# Mutating a minibinder against a JAB domain-containing protein

The target was a JAB domain-containing protein from Pedobacter heparinus.

Target sequence: MIKEVIGHQKTAGCWILLFDNTSLLKHKQKLGTTPTGFGDPRNVLQLSLQHQCLSMVLVSHSLTPYTASRTDLIYNLNLIAAANNISICLLDHIVTYPEGYYSYRDNGLLTYMRN

Starting binder sequence: MKKKKRFLQYAEITVSESEGEDLGTTLTGNFRGYLLIIDEDGNVTEKSVDFTIIEKVPATDDLKELQKQIQKVLKKGEKKLKKLLKKLLKKLEQ

Computed backbone of the complex, before any changes:
Amino acid sequence: MIKEVIGHQKTAGCWILLFDNTSLLKHKQKLGTTPTGFGDPRNVLQLSLQHQCLSMVLVSHSLTPYTASRTDLIYNLNLIAAANNISICLLDHIVTYPEGYYSYRDNGLLTYMRN
Amino acid sequence: MKKKKRFLQYAEITVSESEGEDLGTTLTGNFRGYLLIIDEDGNVTEKSVDFTIIEKVPATDDLKELQKQIQKVLKKGEKKLKKLLKKLLKKLEQ
């Protein structure tokens, strides 16, 4: 299902998927034309609040093979910190590319210790 | 007679990295906490605290180690922010 949503892209870009308190996908929106163009975490969280969603997935599509980056890791952690302040959860950051995908959660790079 | 004000808290938090002067990386955490005071008439007053945490850490190519380093800055800053907001709240309730 997620592969059907994110695996059909022909151009680079980034998207947000927003889920309500029953874990149903309520909103999908393209945020940028580059894989890293999500923008200020505050704007991303504003979208989640506007749609009354408590969780989100970041999706990027890269035209070339992807490996995890310091920039994306730091962005994810800043977004998690901001989201936890208002009880919104970042479930994963998934990067698709022509020959596969990368999941930050599956690679252990999306954990946040709140205490 | 027994009126009480309402208090709301929220925070703005950012961590960034930069090249360190020594053999490492500098992590900078910026923290700003807000305390909103809402009186019985609905008037809102805002108080805030802010601070920066600067940690010099060993440079690393290991993203799991970088994640751990950043999480330590976040945890330290969130703990300090909670303490400062609690102290501010106590002062306002006098």

Every structure and outcome here was computed rather than measured, so all statements about binding are predictions.

## Design 1: D50S and L74F

With D50S and L74F, the design ranked better than the start and became the reference. Binder position 50 had no steady target contact as either residue. On the binder's helix, L74 had packed against target A81 and Y112, and phenylalanine also reached L77 and N78. Nearby, binder Q67 traded a hydrogen bond to target T111 for packing. The broader ring plausibly covered this largely hydrophobic patch better, although the mutations were not tested separately.

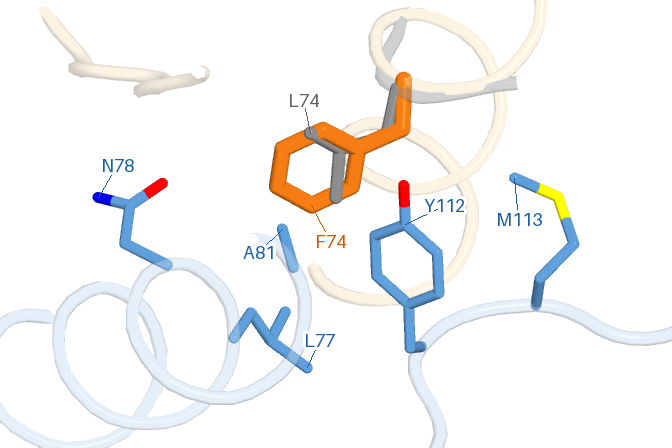
L74F beside target L77, N78, A81, Y112 and M113, with the old side chain gray, the new one orange and target residues blue. In every panel, a dashed line is a polar contact in that particular model; only those that persist from model to model count as bonds in the text.

## Design 2: Q71N

Q71N ranked better and was carried forward. The helix glutamine had hydrogen-bonded to the backbone of target T111 and packed on Y112. Asparagine kept both interactions and added packing and a backbone hydrogen bond with M113. Being one carbon shorter apparently placed its amide well against this target loop.

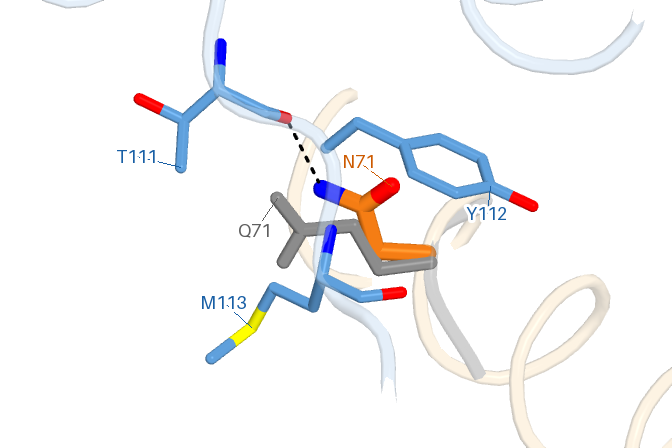
Q71N with target T111, Y112 and M113.

## Design 3: V15I, E17Q, N71D and F74R

Combining V15I, E17Q, N71D and F74R gave a design that ranked far worse, so the reference stayed. No reliable pose emerged, leaving the new contacts unknown. Chemically, E17Q removed the charge behind a salt bridge to target R70, N71D removed a hydrogen-bond donor facing the target loop's backbone, and F74R put a charge at a hydrophobic patch. V15I enlarged a strand residue whose backbone had bonded to target N78. Any of these could have contributed.

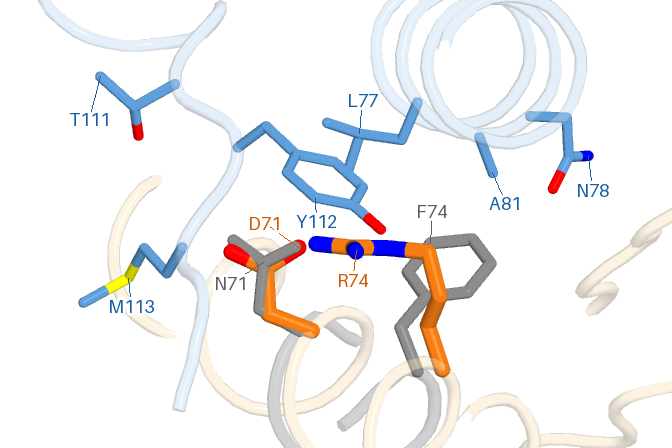
F74R and N71D with target L77, N78, A81, T111, Y112 and M113.

## Design 4: K2S, G24E, E78V and L89K

K2S, G24E, E78V and L89K together ranked better, and all four entered the reference. Only binder position 78, on the helix, made steady target contact. Glutamate there had hydrogen-bonded to and packed on target Y112, whereas valine packed on M113, as binder K75 now did too. A nonpolar neighbor may suit that methionine, but the other mutations could have helped through the binder's own fold.

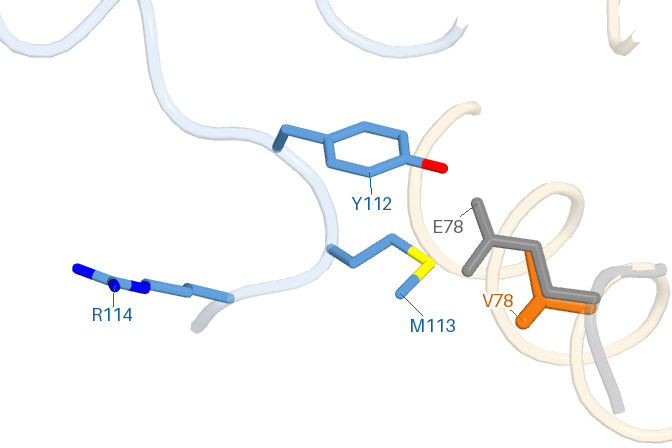
E78V with target Y112, M113 and R114.

## Design 5: T14S

T14S ranked about the same as the reference and was not kept. Threonine and serine alike only grazed target N78 from the binder's first strand, so the lost methyl group seemed to matter little. Neighboring binder I13 gained packing on target A81 without evident benefit.

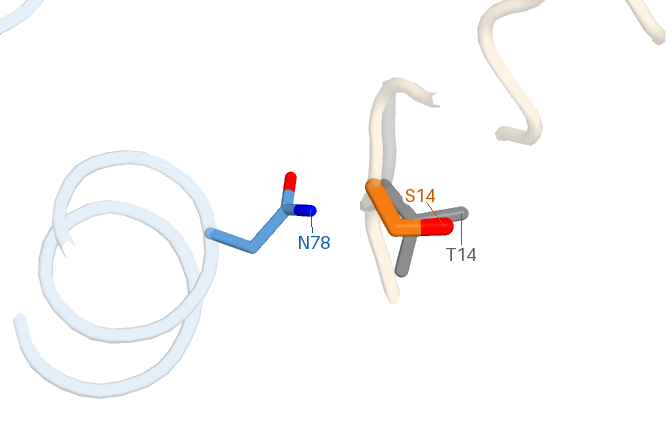
T14S near target N78.

## Design 6: K64Q and K75H

The ranking was essentially unchanged by K64Q and K75H, and neither was retained. Both sat on the binder's helix. Q64 preserved the lysine's packing on target L109 and added a hydrogen bond to the N107 backbone. H75 only brushed target M113, which K75 had packed against and hydrogen-bonded through its backbone. The gain and loss may have canceled, or both may have been minor.

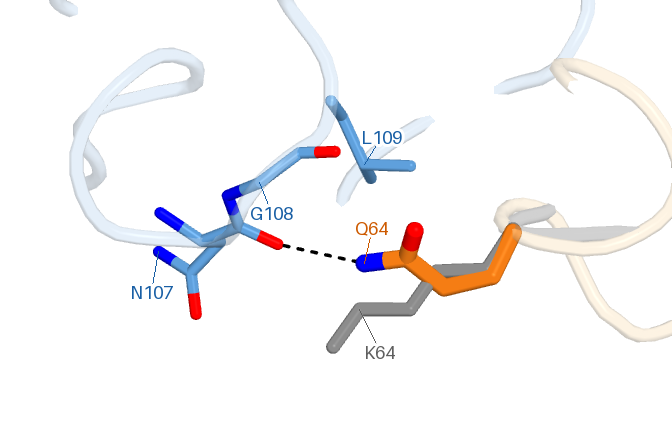
K64Q with target N107, G108 and L109.

## Design 7: E17R and Q67N

The design carrying E17R and Q67N ranked far worse and was dropped. Its pose was too uncertain to read. In the reference, binder Q67 packed on target L73, L77, L109 and T111 while hydrogen-bonding to the backbone of G108, L110 and T111, and a shorter amide might not span that site. E17R, meanwhile, placed a positive charge opposite target R70, where a salt bridge had been.

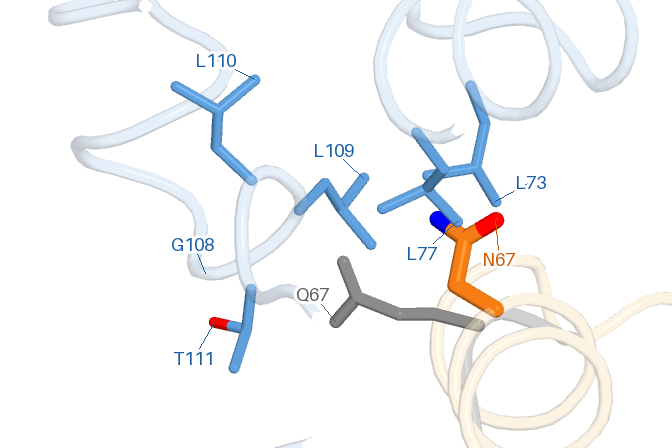
Q67N, laid onto the reference pose, with target L73, L77, G108, L109, L110 and T111.

## Design 8: Y10W, I13V, L63V and L66I

Y10W, I13V, L63V and L66I ranked far worse as a set, leaving the reference in place. The binder's strand positions 10 and 13 made at most glancing contact before or after. On its helix, I66 matched the leucine's packing on target R70 and L73. The clearest loss was at binder position 63, where valine kept target A68 and L109 but no longer packed on S69, R70 or L73. Valine and isoleucine also branch near the backbone, which suits helices less well than leucine's shape and may have added to the cost.

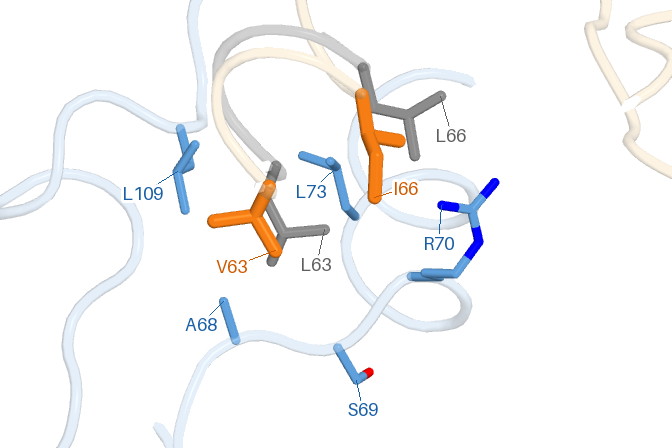
L63V and L66I with target A68, S69, R70, L73 and L109.

## Design 9: A11I, D61N, K64Q and I70Q

With A11I, D61N, K64Q and I70Q, the design ranked worse and was set aside. Binder strand residue 11 exchanged its backbone hydrogen bond to target N85 for packing, while loop residue 61 still only skimmed target R70. Q64 kept its packing on target L109 and bonded to the N107 and G108 backbone. On the helix, I70 had packed on target I74 and L77, but glutamine retained only L77. That polar replacement in a greasy spot and the lost N85 bond were both plausible causes.

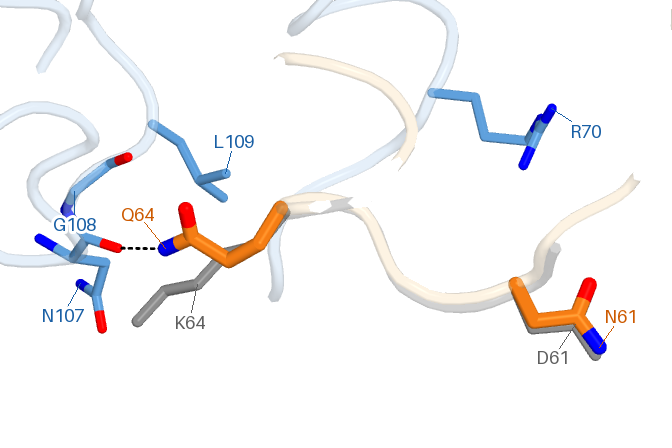
K64Q and D61N with target R70, N107, G108 and L109.

## Design 10: E17Q and F74V

Pairing E17Q with F74V ranked worse, so both were discarded. Q17 still packed on target I74, but the salt bridge to R70 became an ordinary hydrogen bond. V74 kept target Y112 and M113 while losing L77 and A81. Valine seemed too small to bridge the target's helix and loop, though its effect could not be separated from the lost charge.

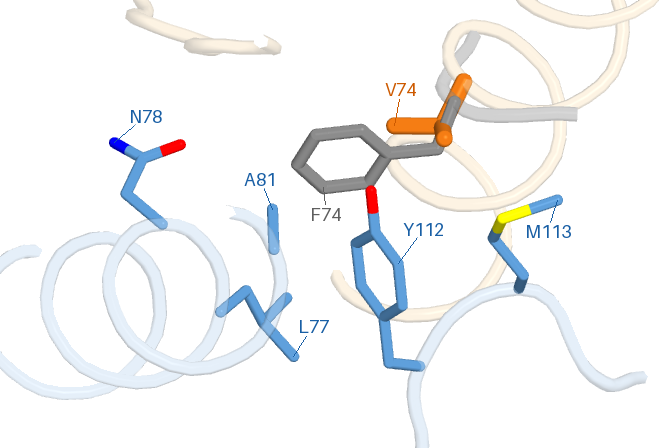
F74V with target L77, N78, A81, Y112 and M113.

## Design 11: A11Q and E17Y

A11Q plus E17Y also ranked worse and did not replace the reference. Q11 preserved the backbone hydrogen bond to target N85. Y17 packed on target R70 and I74 but could not form a salt bridge. Binder E19 paired with R70 instead, and binder I13 gained packing on target A81. These substitutes may not have matched a glutamate at position 17.

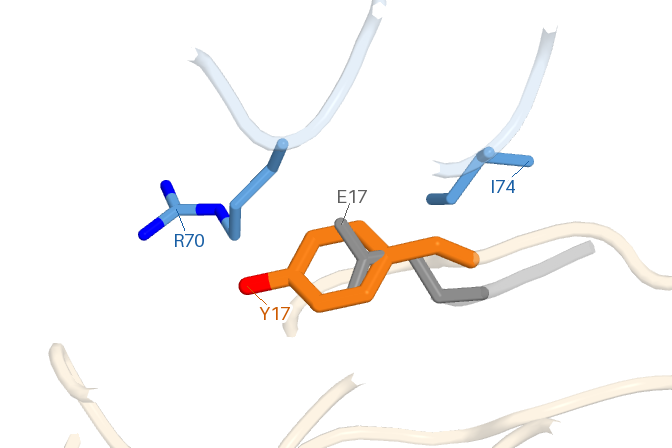
E17Y with target R70 and I74.

## Design 12: M1N

M1N ranked level with the reference and was not adopted. Neither residue at the binder's N-terminus made steady contact with the target, consistent with the unchanged result.

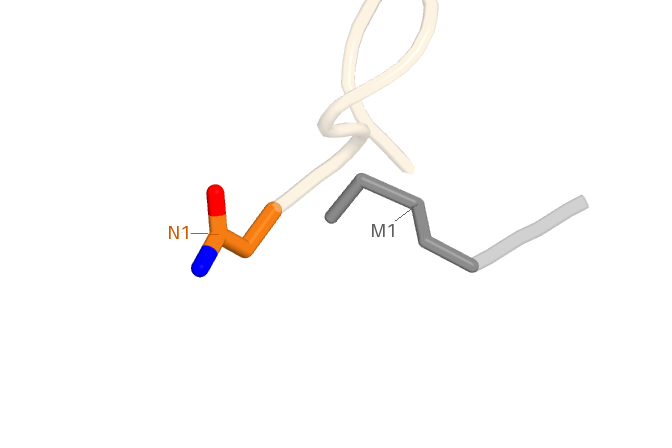
M1N, with the old binder laid onto the new pose and no target residue close enough to draw.

## Design 13: V15T, N71T, F74L and K75M

The reference held against V15T, N71T, F74L and K75M, which together ranked worse. T15 added a hydrogen bond to target N78, and binder I13 gained packing on A81 and A82, but binder A11 lost its bond to N85.

Along the target loop, T71 bonded to and packed on T111 but gave up asparagine's backbone bonds and its packing on Y112 and M113. L74 lost Y112, and M75 packed on M113 without a hydrogen bond. Binder Q67 lost its bonds to the L110 and T111 backbone, gaining one to the T111 side chain. The thinner network along this loop probably outweighed the gains.

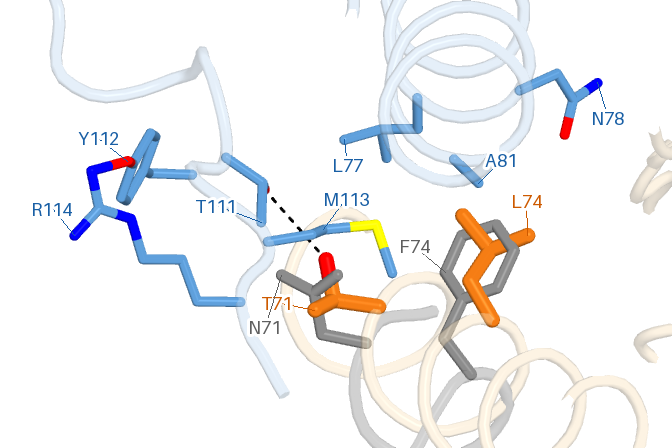
F74L and N71T with target L77, N78, A81, T111, Y112, M113 and R114.

## Design 14: A11F, E17D, L63A and F74N

A design with A11F, E17D, L63A and F74N ranked far worse and was abandoned. It yielded no dependable pose, so explanations rest on chemistry. L63A and F74N removed large hydrophobic side chains from separate packing sites, E17D shortened the acid that had reached target R70, and A11F added bulk beside target N85.

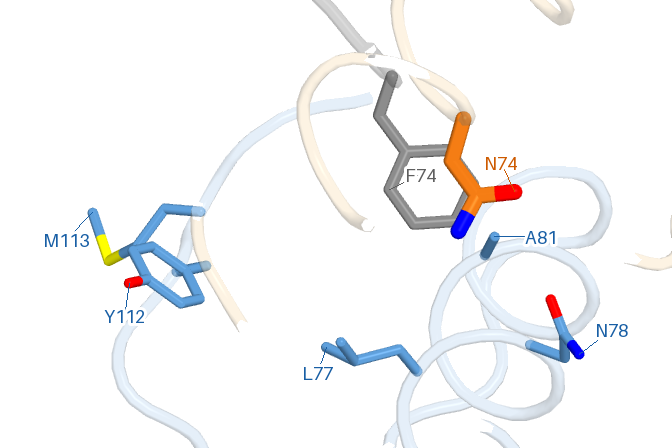
F74N with target L77, N78, A81, Y112 and M113.

## Design 15: F74W

On its own, F74W ranked far worse, and phenylalanine stayed. Tryptophan kept the packing on target L77, A81, Y112 and M113 and added N78, while binder Q67 lost its packing on target L73. These contacts hardly explained so large a drop. The bigger ring may have crowded the site.

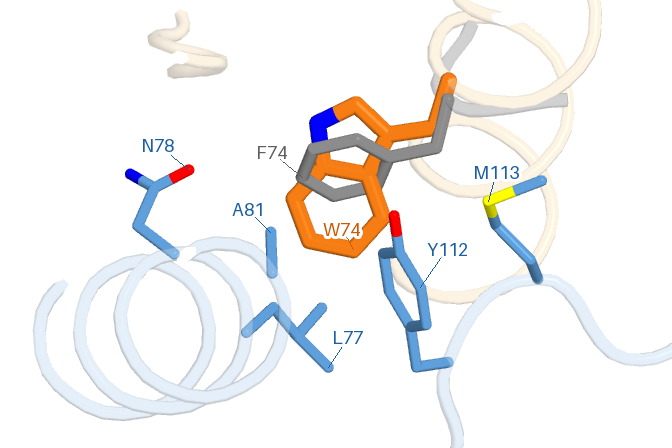
F74W with target L77, N78, A81, Y112 and M113.

## Design 16: L63I and N71A

L63I with N71A ranked far worse and was not kept. I63 lost only target S69 from the leucine's contacts. A71 still packed on target Y112 but had no amide to bond with the T111 and M113 backbone. Binder Q67 also lost its L110 backbone bond and T111 packing, and binder K75 stopped packing on M113. This suggested that N71 supported its neighbors, although L63I may have shared responsibility.

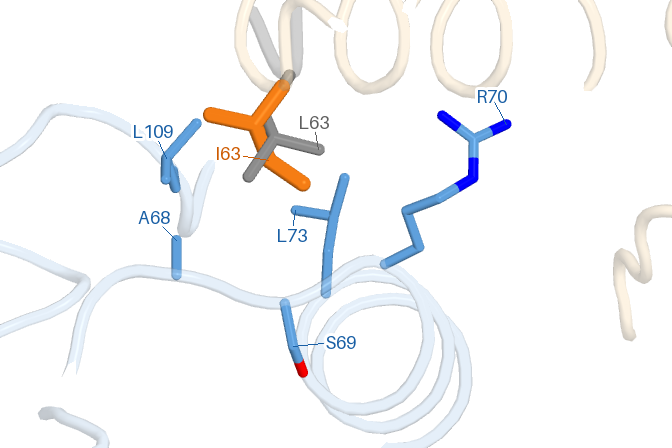
L63I with target A68, S69, R70, L73 and L109.

## What this target wants from a binder

Design 4 was the best overall, carrying K2S, G24E, D50S, Q71N, L74F, E78V and L89K. It ranked far better than the start, with a confidently predicted interface.

Final binder sequence: MSKKKRFLQYAEITVSESEGEDLETTLTGNFRGYLLIIDEDGNVTEKSVSFTIIEKVPATDDLKELQKQINKVFKKGVKKLKKLLKKLKKKLEQ

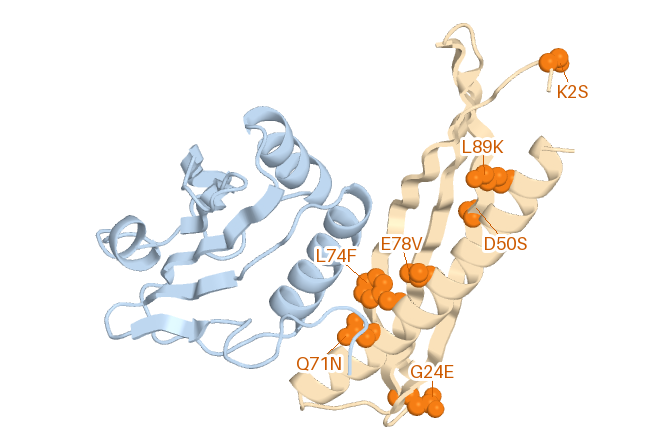
The final complex, with the target pale blue, the binder pale orange and side chains that differ from the start shown as orange spheres.

The predictions favor a binder helix with well-fitted hydrophobic side chains: L63 and L66 around target R70 and L73, I70 against target I74 and L77, and F74 spanning target L77, A81, Y112 and M113. At position 74, tryptophan alone ranked far worse, and smaller or polar replacements of phenylalanine appeared only in designs that ranked worse.

Along the target's G108 to M113 loop, they favor amides that reach the backbone, with glutamine at binder position 67 and the shorter asparagine at 71. Binder K64, K75 and V78 flank these, packing on target L109 or M113. The preferred pose also pairs binder E17 with target R70 and keeps backbone hydrogen bonds from binder A11, V15 and T60 to target N85, N78 and R70, respectively.

The predictions argue against shrinking or reshaping binder L63, making I70 polar, altering Q67 or N71, or replacing E17, although those unfavorable changes always came with other mutations.